# Substitutions in a minibinder modelled against ribosomal protein eL27

The target was eL27 from Alveolata, a protein of the large ribosomal subunit.

Target sequence: MAKFLKYGRVVILLQGRFAGKKAVIVKSSEDGTKDRKFGHVLVAGVERSPKKVTKRMGSKKIQKRTSVKPFIKYVNLNHIMPTRYSVKELCDFKELVKEDKIKNNAKSEVRDTLKKVFVEKYRTINPEEKSASHTKFFFSKLRF

The starting design was a largely helical minibinder of 64 residues.

Starting sequence: QKESEEELRKRIKTYLKFMKEDNKKLGDEFKKKVSKKKFKSFDEFRKVFYKFLDENEEAWDPPQ

A model of the two together, with the target as the first chain:
Amino acid sequence: MAKFLKYGRVVILLQGRFAGKKAVIVKSSEDGTKDRKFGHVLVAGVERSPKKVTKRMGSKKIQKRTSVKPFIKYVNLNHIMPTRYSVKELCDFKELVKEDKIKNNAKSEVRDTLKKVFVEKYRTINPEEKSASHTKFFFSKLRF
Amino acid sequence: QKESEEELRKRIKTYLKFMKEDNKKLGDEFKKKVSKKKFKSFDEFRKVFYKFLDENEEAWDPPQ
């Protein structure tokens, strides 16, 4: 289980407000912590996915379509499913998602920073890189 | 672990649905493997799932 639930793994949330949404593991606490005595993960995810854009679109249309709504949540291990995708190298999630800020009522600041980073990374996907398919998967909606 | 039998079946069905979304071939194969099994808890199901992933690691998580 530990090798499938590591930093950078894309997971699907199975329950709660964000059921069906994709997220990346930022930190795993498989045996729990003082605050949460059950196995859990800290995830950063995409609540509202960006839309497709083309290079022919004007900058104003691109800005509107690439809007991303991120979320941050501690999630029970029983409420996630690992996927084969990893976005470990998308950005430095350890620096962007600091538990101290989340605990100190600065969660909105972390989400605002994530939003800016996610928008930039989505707009600059290099299709020649092998990681491009993983990044596209992370930002796409699940099809039902 | 305090799930009713119906709630457990529903959660397993959702899990299998998402697995097929991730990897249709392995998802279909795993669904066949577990379709005849009756699980007492989601933890029991999850252990079988992770064992399957471990046995099929190259197909599920190929080197980048």
């Amino acid at each position: 289980m530990a090798k499938f639930l590591k930093y950078g793994r894309v997971v699907i949330l199975l329950q709660g407000r964000f059921a069906g949404k994709k997220a990346v593991i930022v930190k795993s606490s498989e045996d729990g912590t003082k605050d949460r005595k059950f196995g859990h993960v800290l995830v950063a995810g995409v609540e509202r996915s960006p839309k497709k854009v083309t290079k022919r679109m004007g900058s104003k249309k691109i800005q509107k379509r690439t809007s991303v709504k991120p979320f941050i949540k501690y999630v029970n291990l029983n409420h996630i499913m690992p996927t084969r995708y990893s976005v470990k190298e998308l950005c430095d999630f350890k620096e962007l998602v600091k538990e101290d800020k989340i605990k100190n009522n600065a969660k909105s600041e972390v989400r605002d920073t994530l939003k800016k980073v996610f928008v930039e990374k989505y707009r600059t996907i290099n299709p020649e890189e092998k990681s491009a398919s993983h990044t596209k998967f992370f930002f796409s909606k699940l099809r039902f | 672990q305090k799930e009713s039998e119906e709630e457990l079946r529903k959660r397993i069905k959702t899990y299998l649905k998402f697995m097929k979304e991730d990897n249709k071939k392995l998802g279909d194969e795993f669904k066949k493997k577990v379709s005849k099994k009756k699980f007492k808890s989601f933890d029991e199901f999850r252990k079988v799932f992770y064992k399957f992933l471990d046995e099929n690691e190259e197909a599920w998580d190929p080197p980048q």

The site on the target comprised its N-terminal residues, Met1 to Lys6, the nearby Arg9, Ile12 and Leu14, the stretch from Leu77 to Tyr85, and residues near its C-terminus. The binder approached mainly with helices 1 and 3. Nothing was tested experimentally; all structures and effects on binding were computed. Each mutant was made from, and compared with, the best design up to that point, termed the reference. All substitutions were in the binder.

## The flanks of helices 1 and 3

The first mutant had isoleucine in place of Thr14, a helix 1 residue without persistent contact with the target. The substitution was predicted to be about neutral for affinity, and the reference was unchanged. Ile14 only grazed target Leu14, probably burying too little surface to matter.

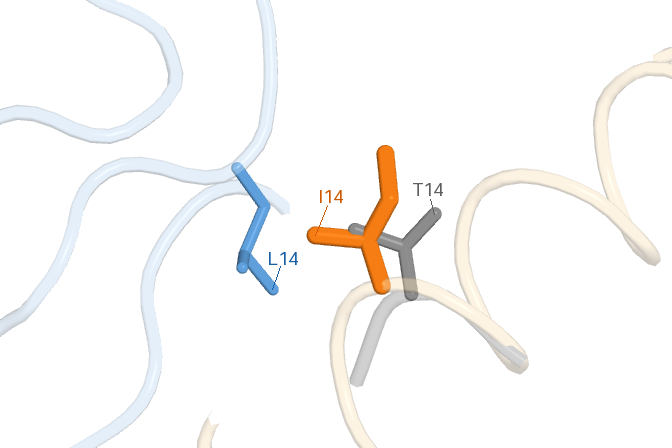
Isoleucine in place of Thr14 near target Leu14, with the old side chain gray, the new one orange and the target blue. Dashes in these pictures mark polar contacts in a single prediction; the text counts only contacts that most of the models share.

In helix 3, serine was put in place of Phe42, which lay against target Asn78, and methionine in place of Asp54, which formed a salt bridge with target Lys3. The computed effect on binding was roughly neutral, and neither was retained. Ser42 still reached Asn78, while Met54 rested on target Phe4, a nonpolar contact that may have offset the lost salt bridge.

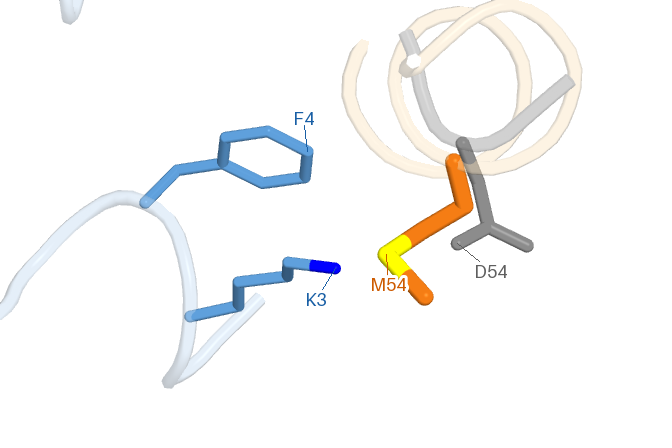
Methionine in place of Asp54, with target Lys3 and Phe4.

Further along helix 3, lysine in place of Glu57 was paired with phenylalanine in place of Trp60. Glu57 had formed a salt bridge with target Lys3, and Trp60 had touched target Phe4, Arg9 and Pro82 to Arg84. With both changes, the binder was expected to bind about equally well, so the reference stood. Lys57 brought a like charge close to Lys3, and Phe60 kept contact with Phe4, Thr83 and Arg84. Opposing effects could have cancelled.

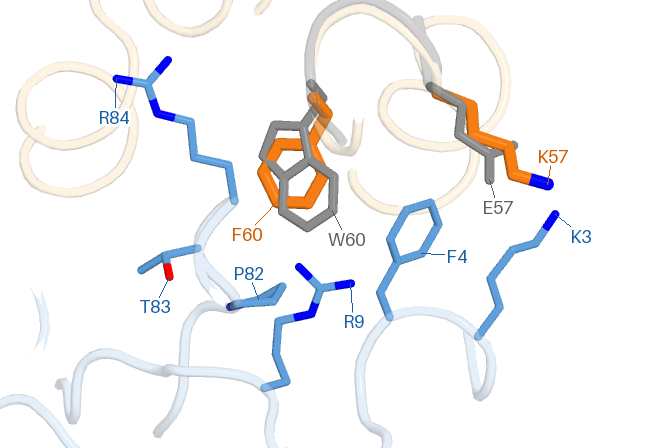
Phenylalanine in place of Trp60 and lysine in place of Glu57, with target Lys3, Phe4, Arg9 and Pro82 to Arg84.

## The C-terminal tail and helix 1 surface

Aspartate was placed at the binder's C-terminus instead of Gln64, which had hydrogen-bonded to target His134. The predicted consequence was strengthened binding, and this mutant became the reference. Asp64 formed a salt bridge with target Lys130, suggesting that an acidic tail suited this basic neighbourhood. Elsewhere, binder Tyr15 gained a hydrogen bond to the backbone of target Ile80.

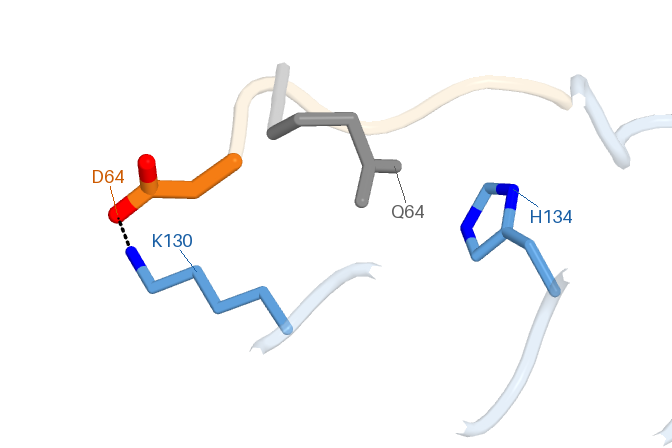
Aspartate in place of Gln64, with target Lys130 and His134.

The next mutant carried arginine in place of Lys20 in helix 1 and lysine in place of Pro62 in the tail, neither of which had engaged the target consistently. According to the model, the pair probably improved binding, and both were carried forward. The new side chains also stayed clear of the target, so direct contacts did not explain the gain. The modelled fit shifted, however, with binder Tyr50 and Asp54 now reaching target Ala2.

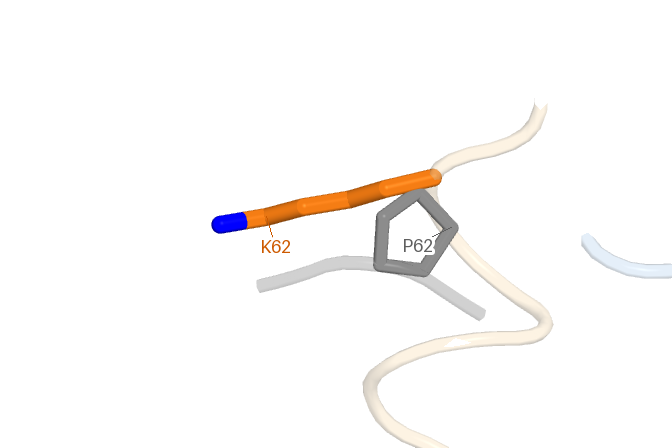
Lysine in place of Pro62, with no target residue near enough to be drawn.

## Around target Asn78, Phe4 and the N-terminus

Glutamate in place of Arg46 was combined with glycine in place of Glu57, both in helix 3. Arg46 had hydrogen-bonded to target Asn78; Glu57 now lay against target Phe4 and formed salt bridges with Lys6 and Arg9. The substitutions greatly reduced predicted affinity and were discarded. No reliable binding arrangement emerged. Charge reversal beside Asn78, lost salt bridges or glycine's tendency to destabilize helices could each have contributed.

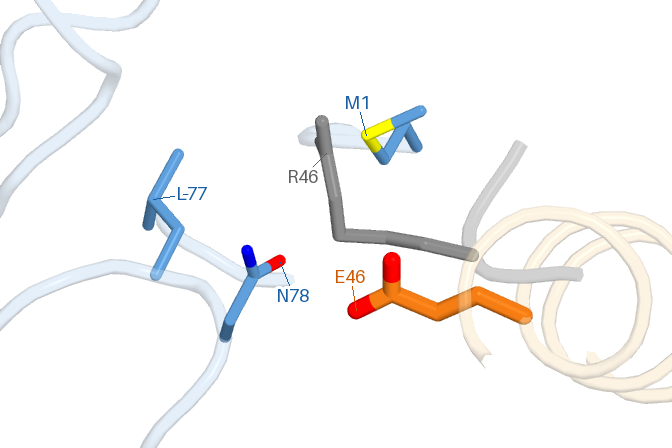
Glutamate in place of Arg46, with target Met1, Leu77 and Asn78.

Phenylalanine in place of Trp60 was revisited, this time with alanine in place of Lys17. In this reference, Trp60 touched target Phe4 and Arg84, whereas Lys17 had no lasting partner on the target. The computed effect was an improvement, and the mutant became the reference. Phe60 preserved those contacts, and Ala17 made none. A smaller ring apparently sufficed, and alanine may have stabilized helix 1, but neither substitution was tested alone.

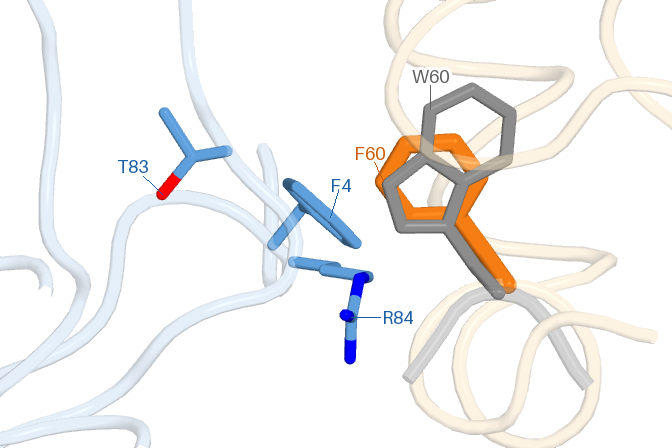
Phenylalanine in place of Trp60, with target Phe4, Thr83 and Arg84.

Another mutant had tryptophan in place of Tyr15 and valine in place of Arg46. Tyr15, in helix 1, had nestled against target Leu14, Ile80 and Met81 and hydrogen-bonded to the backbone of Asn78 and Ile80. Arg46 had contacted target Leu77 and hydrogen-bonded to Asn78. The resulting binder was expected to bind much worse and was not kept. Trp15 retained the nonpolar contacts without the hydrogen bonds, and Val46 merely brushed target Met1 and Asn78. Binder Arg11 also lost its bond to the Asn78 backbone, so nonpolar contact seemed a poor replacement for this polar network.

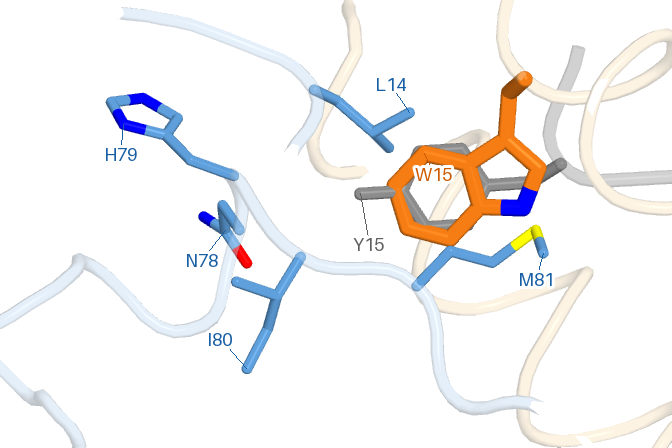
Tryptophan in place of Tyr15, with target Leu14 and Asn78 to Met81.

Glutamate was then put in place of Asp54, which by now lay against target Ala2 and Lys3 and hydrogen-bonded to the backbone of Lys3 and Phe4. The predicted consequence was greatly weakened binding, and aspartate was retained. Glu54 only skimmed Lys3 and Phe4, and binder Tyr15 lost its backbone hydrogen bonds. Since the charge was unchanged, the extra methylene probably displaced the carboxylate from its backbone partners.

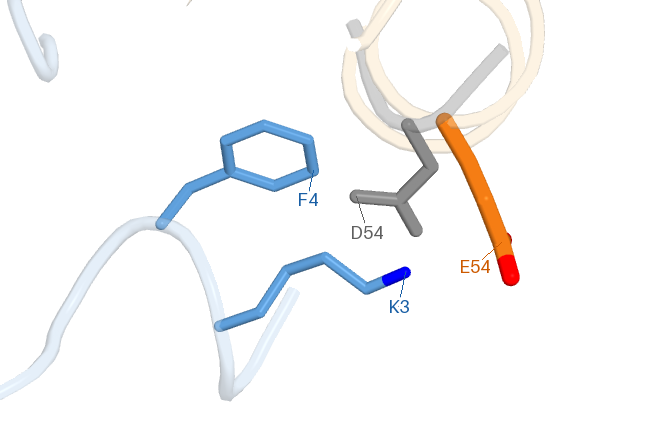
Glutamate in place of Asp54, with target Lys3 and Phe4 and the old binder laid onto the new pose.

## Helix 1 and the target's hydrophobic patch

Alanine was introduced in place of Glu21, which had no regular contact with the target. The model indicated that this probably improved binding, and the mutant became the reference. Ala21 did not touch the target either, leaving the gain unexplained by contacts; alanine's preference for helices was one possible cause.

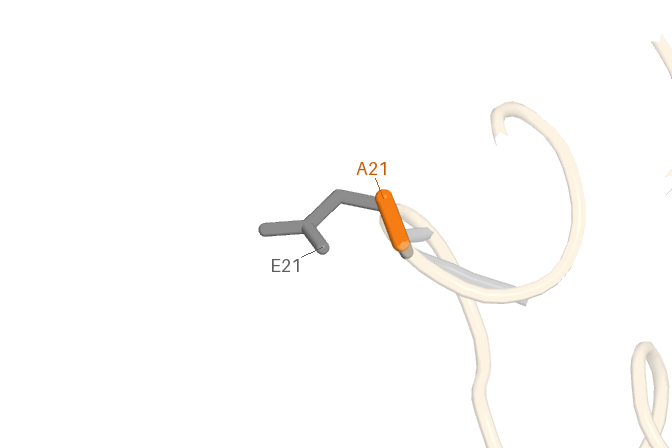
Alanine in place of Glu21, with no target residue near enough to be drawn.

Alanine was next put in place of Phe18, whose ring sat on target Ile12, Leu14, Met81 and Leu142. This substitution sharply reduced predicted affinity and was rejected. Ala18 reached only Met81, implying that a methyl group left most of this hydrophobic patch uncovered.

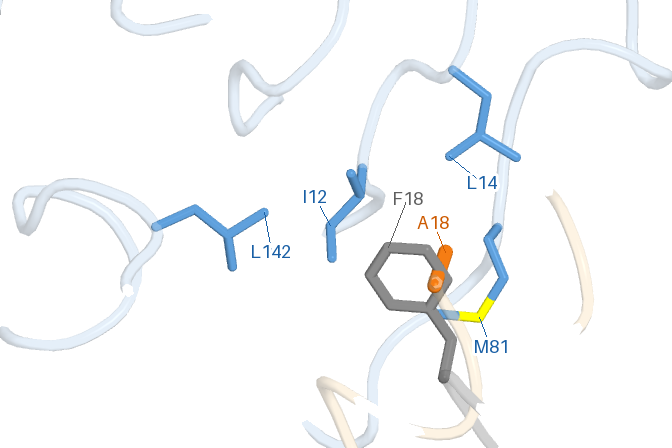
Alanine in place of Phe18, with target Ile12, Leu14, Met81 and Leu142.

Isoleucine in place of Phe18, on the same patch, was paired with threonine in place of Glu57, the partner of target Phe4, Lys6 and Arg9. The computed effect on binding was a large reduction, and the reference stood. The model could not place this mutant with confidence. Branched isoleucine may have fitted less well than a flat ring, and threonine could not form salt bridges, but their contributions were not separable.

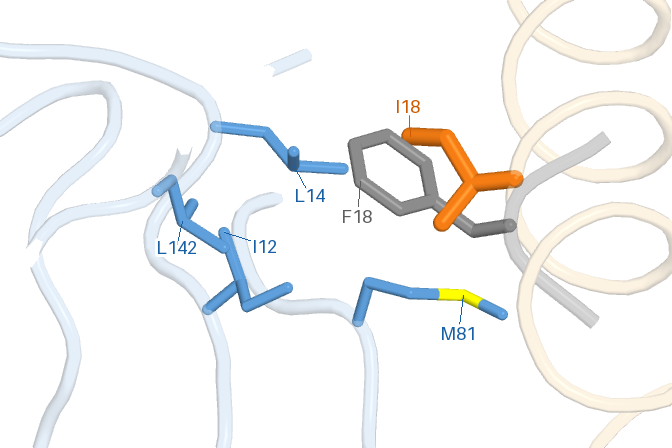
Isoleucine in place of Phe18, with target Ile12, Leu14, Met81 and Leu142.

Alanine in place of Phe18 was also combined with proline in place of Leu53, a helix 3 residue resting on target Phe4. This binder was expected to bind much worse and was set aside. Its position on the target was uncertain. Ala18 alone had already caused a large predicted loss, and proline may additionally have distorted helix 3.

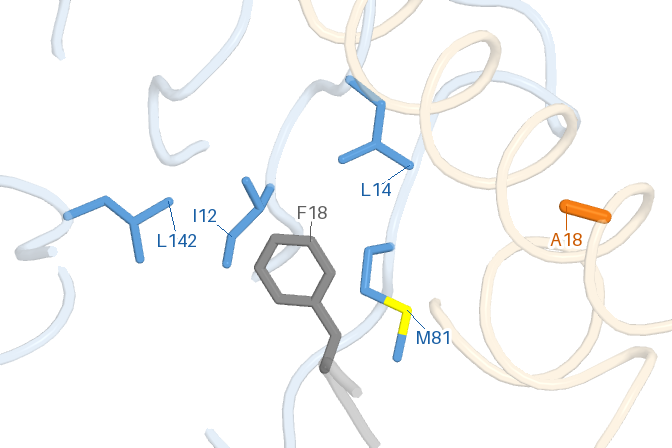
Alanine in place of Phe18, with target Ile12, Leu14, Met81 and Leu142 and the mutant laid onto the earlier design's pose.

## Helix 3 and the adjoining face of helix 1

Leucine was put in place of Asp54, the residue bonded to the backbone of target Lys3 and Phe4. The predicted consequence was much weaker binding, and the substitution was dropped. Leu54 touched target Ala2 and Phe4, but its side chain could not accept hydrogen bonds. Methionine had been tolerated here alongside Ser42, though before Asp54 had acquired those bonds, which may explain the difference.

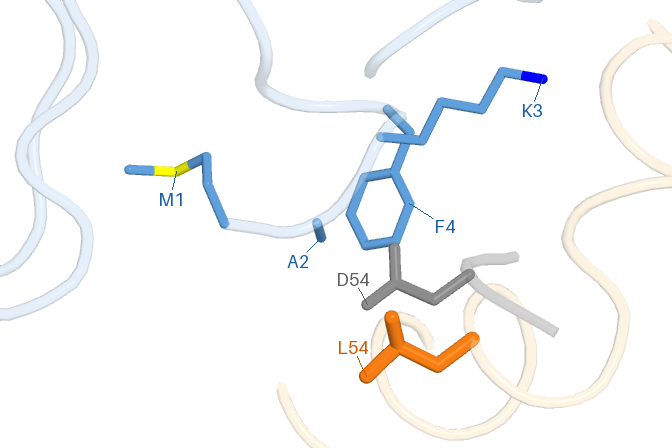
Leucine in place of Asp54, with target Met1 to Phe4.

Arginine in place of Lys13 accompanied isoleucine in place of Thr14, at helix 1 positions that did not stably meet the target. In the model, the pair probably impaired binding, and it was not adopted. Neither new residue engaged the target, so contacts offered no explanation. The earlier neutrality of Ile14 cast suspicion on Arg13, although the reference had since changed.

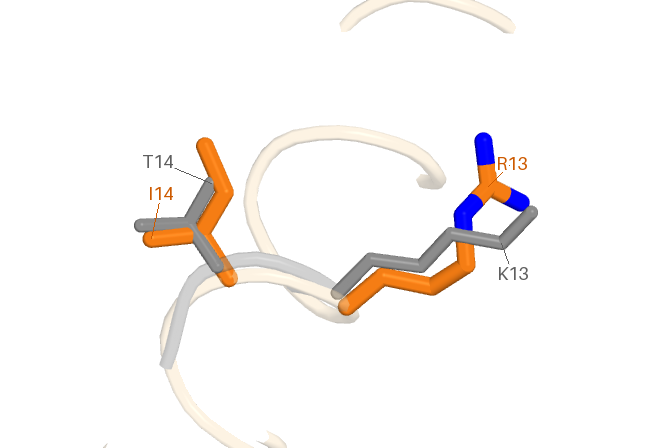
Isoleucine in place of Thr14 and arginine in place of Lys13, with no target residue near enough to be drawn.

In helix 3, aspartate in place of Tyr50 was combined with leucine in place of Asp61. Tyr50 had covered target Ala2, Leu5 and Pro82, while Asp61 had touched target Arg84 and formed a salt bridge with Arg9. The substitutions greatly reduced predicted affinity and were discarded. Asp50 contacted only target Met1, Leu61 lay against Phe4, and hydrogen bonds to Asn78 were lost. Both seemed mismatched, putting a charge on nonpolar surface and a hydrocarbon where an acid had met arginine.

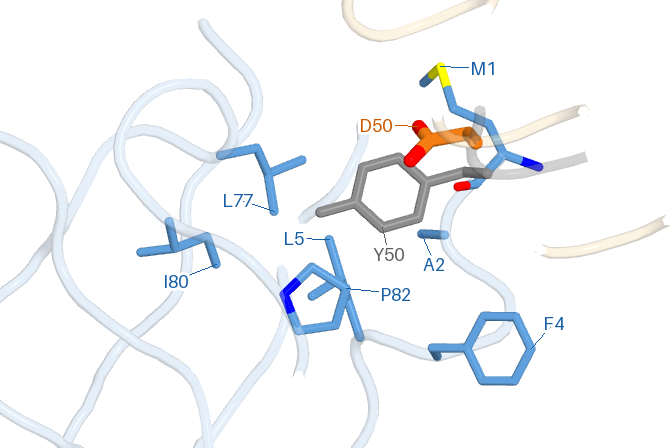
Aspartate in place of Tyr50, with target Met1, Ala2, Phe4, Leu5, Leu77, Ile80 and Pro82.

Serine in place of Tyr15 and glutamate in place of Asp54 altered the residues bonded to the target backbone at Asn78 and Ile80, and at Lys3 and Phe4, respectively. The computed effect was a large reduction in binding, and the reference was kept. Ser15 scarcely reached target Leu14 and Met81, and Glu54 bonded to the Met1 backbone instead. Serine was probably too short, but Glu54 alone had been unfavorable enough to obscure its contribution.

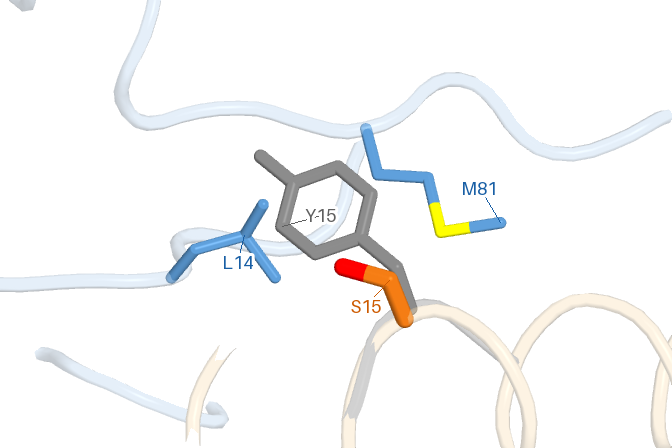
Serine in place of Tyr15, with target Leu14 and Met81 and the old binder laid onto the new pose.

Leucine in place of Asp54, beside the target's N-terminus, was paired with glutamate in place of Asp61, which contacted target Arg9 and Arg84. The binder was again expected to bind much worse, and neither was retained. Glu61 preserved the Arg9 salt bridge, while Leu54 touched only target Phe4. Leu54 could plausibly account for the loss, given its effect alone.

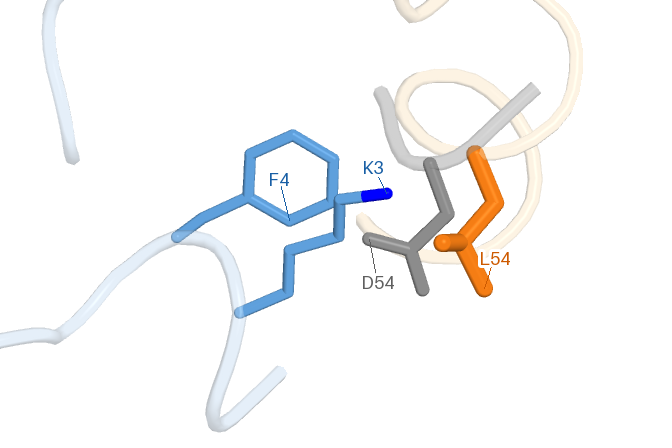
Leucine in place of Asp54, with target Lys3 and Phe4 and the old binder laid onto the new pose.

Serine was put in place of Asp22, a helix 1 residue that lay against target Thr83 and Arg84 and hydrogen-bonded to the Arg84 backbone. The predicted consequence was weakened binding, and aspartate stayed. Ser22 made only marginal contact with Arg84, which binder Pro63 also ceased to touch. The shorter, uncharged side chain apparently could not hold this loop.

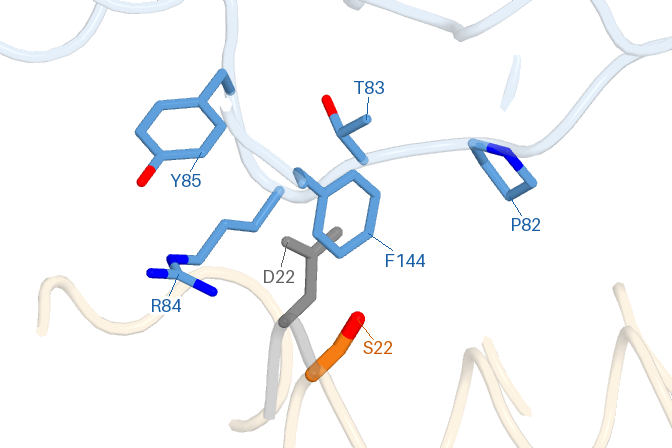
Serine in place of Asp22, with target Pro82 to Tyr85 and Phe144.

## The complete interface

The best design was the mutant that introduced Ala21. It carried Ala17, Arg20, Ala21, Phe60, Lys62 and Asp64, and was predicted to bind far better than the starting design, with a confidently modelled interface.

Final sequence: QKESEEELRKRIKTYLAFMRADNKKLGDEFKKKVSKKKFKSFDEFRKVFYKFLDENEEAFDKPD

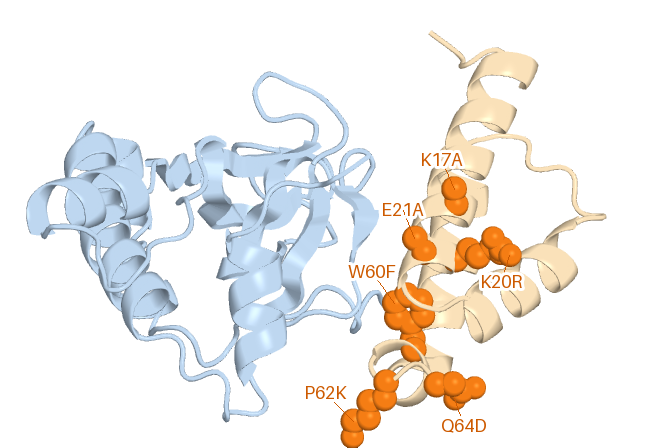
The final complex, with the target pale blue, the binder pale orange and side chains differing from the start as orange spheres.

The predictions favored a large aromatic side chain at binder position 18, over target Ile12, Leu14, Met81 and Leu142, and aspartate at 54, bonded to the target's N-terminal backbone. Aspartate was also preferred to serine at 22, beside target Arg84. Single substitutions supported each of these preferences.

Paired substitutions gave less specific support for Tyr15 and Arg46 around target Asn78, Tyr50 on the nonpolar surface by Pro82, and acidic residues at 57 and 61 facing Lys6 and Arg9. Leu53 and an aromatic ring at 60 contacted target Phe4. The predicted gains arose mostly at the periphery, including Asp64, whose salt bridge did not persist in the final model.

The predictions argued against shrinking Phe18, lengthening Asp54 or making it nonpolar once its backbone bonds had formed, and giving up the hydrogen bonds around target Asn78 for nonpolar contact.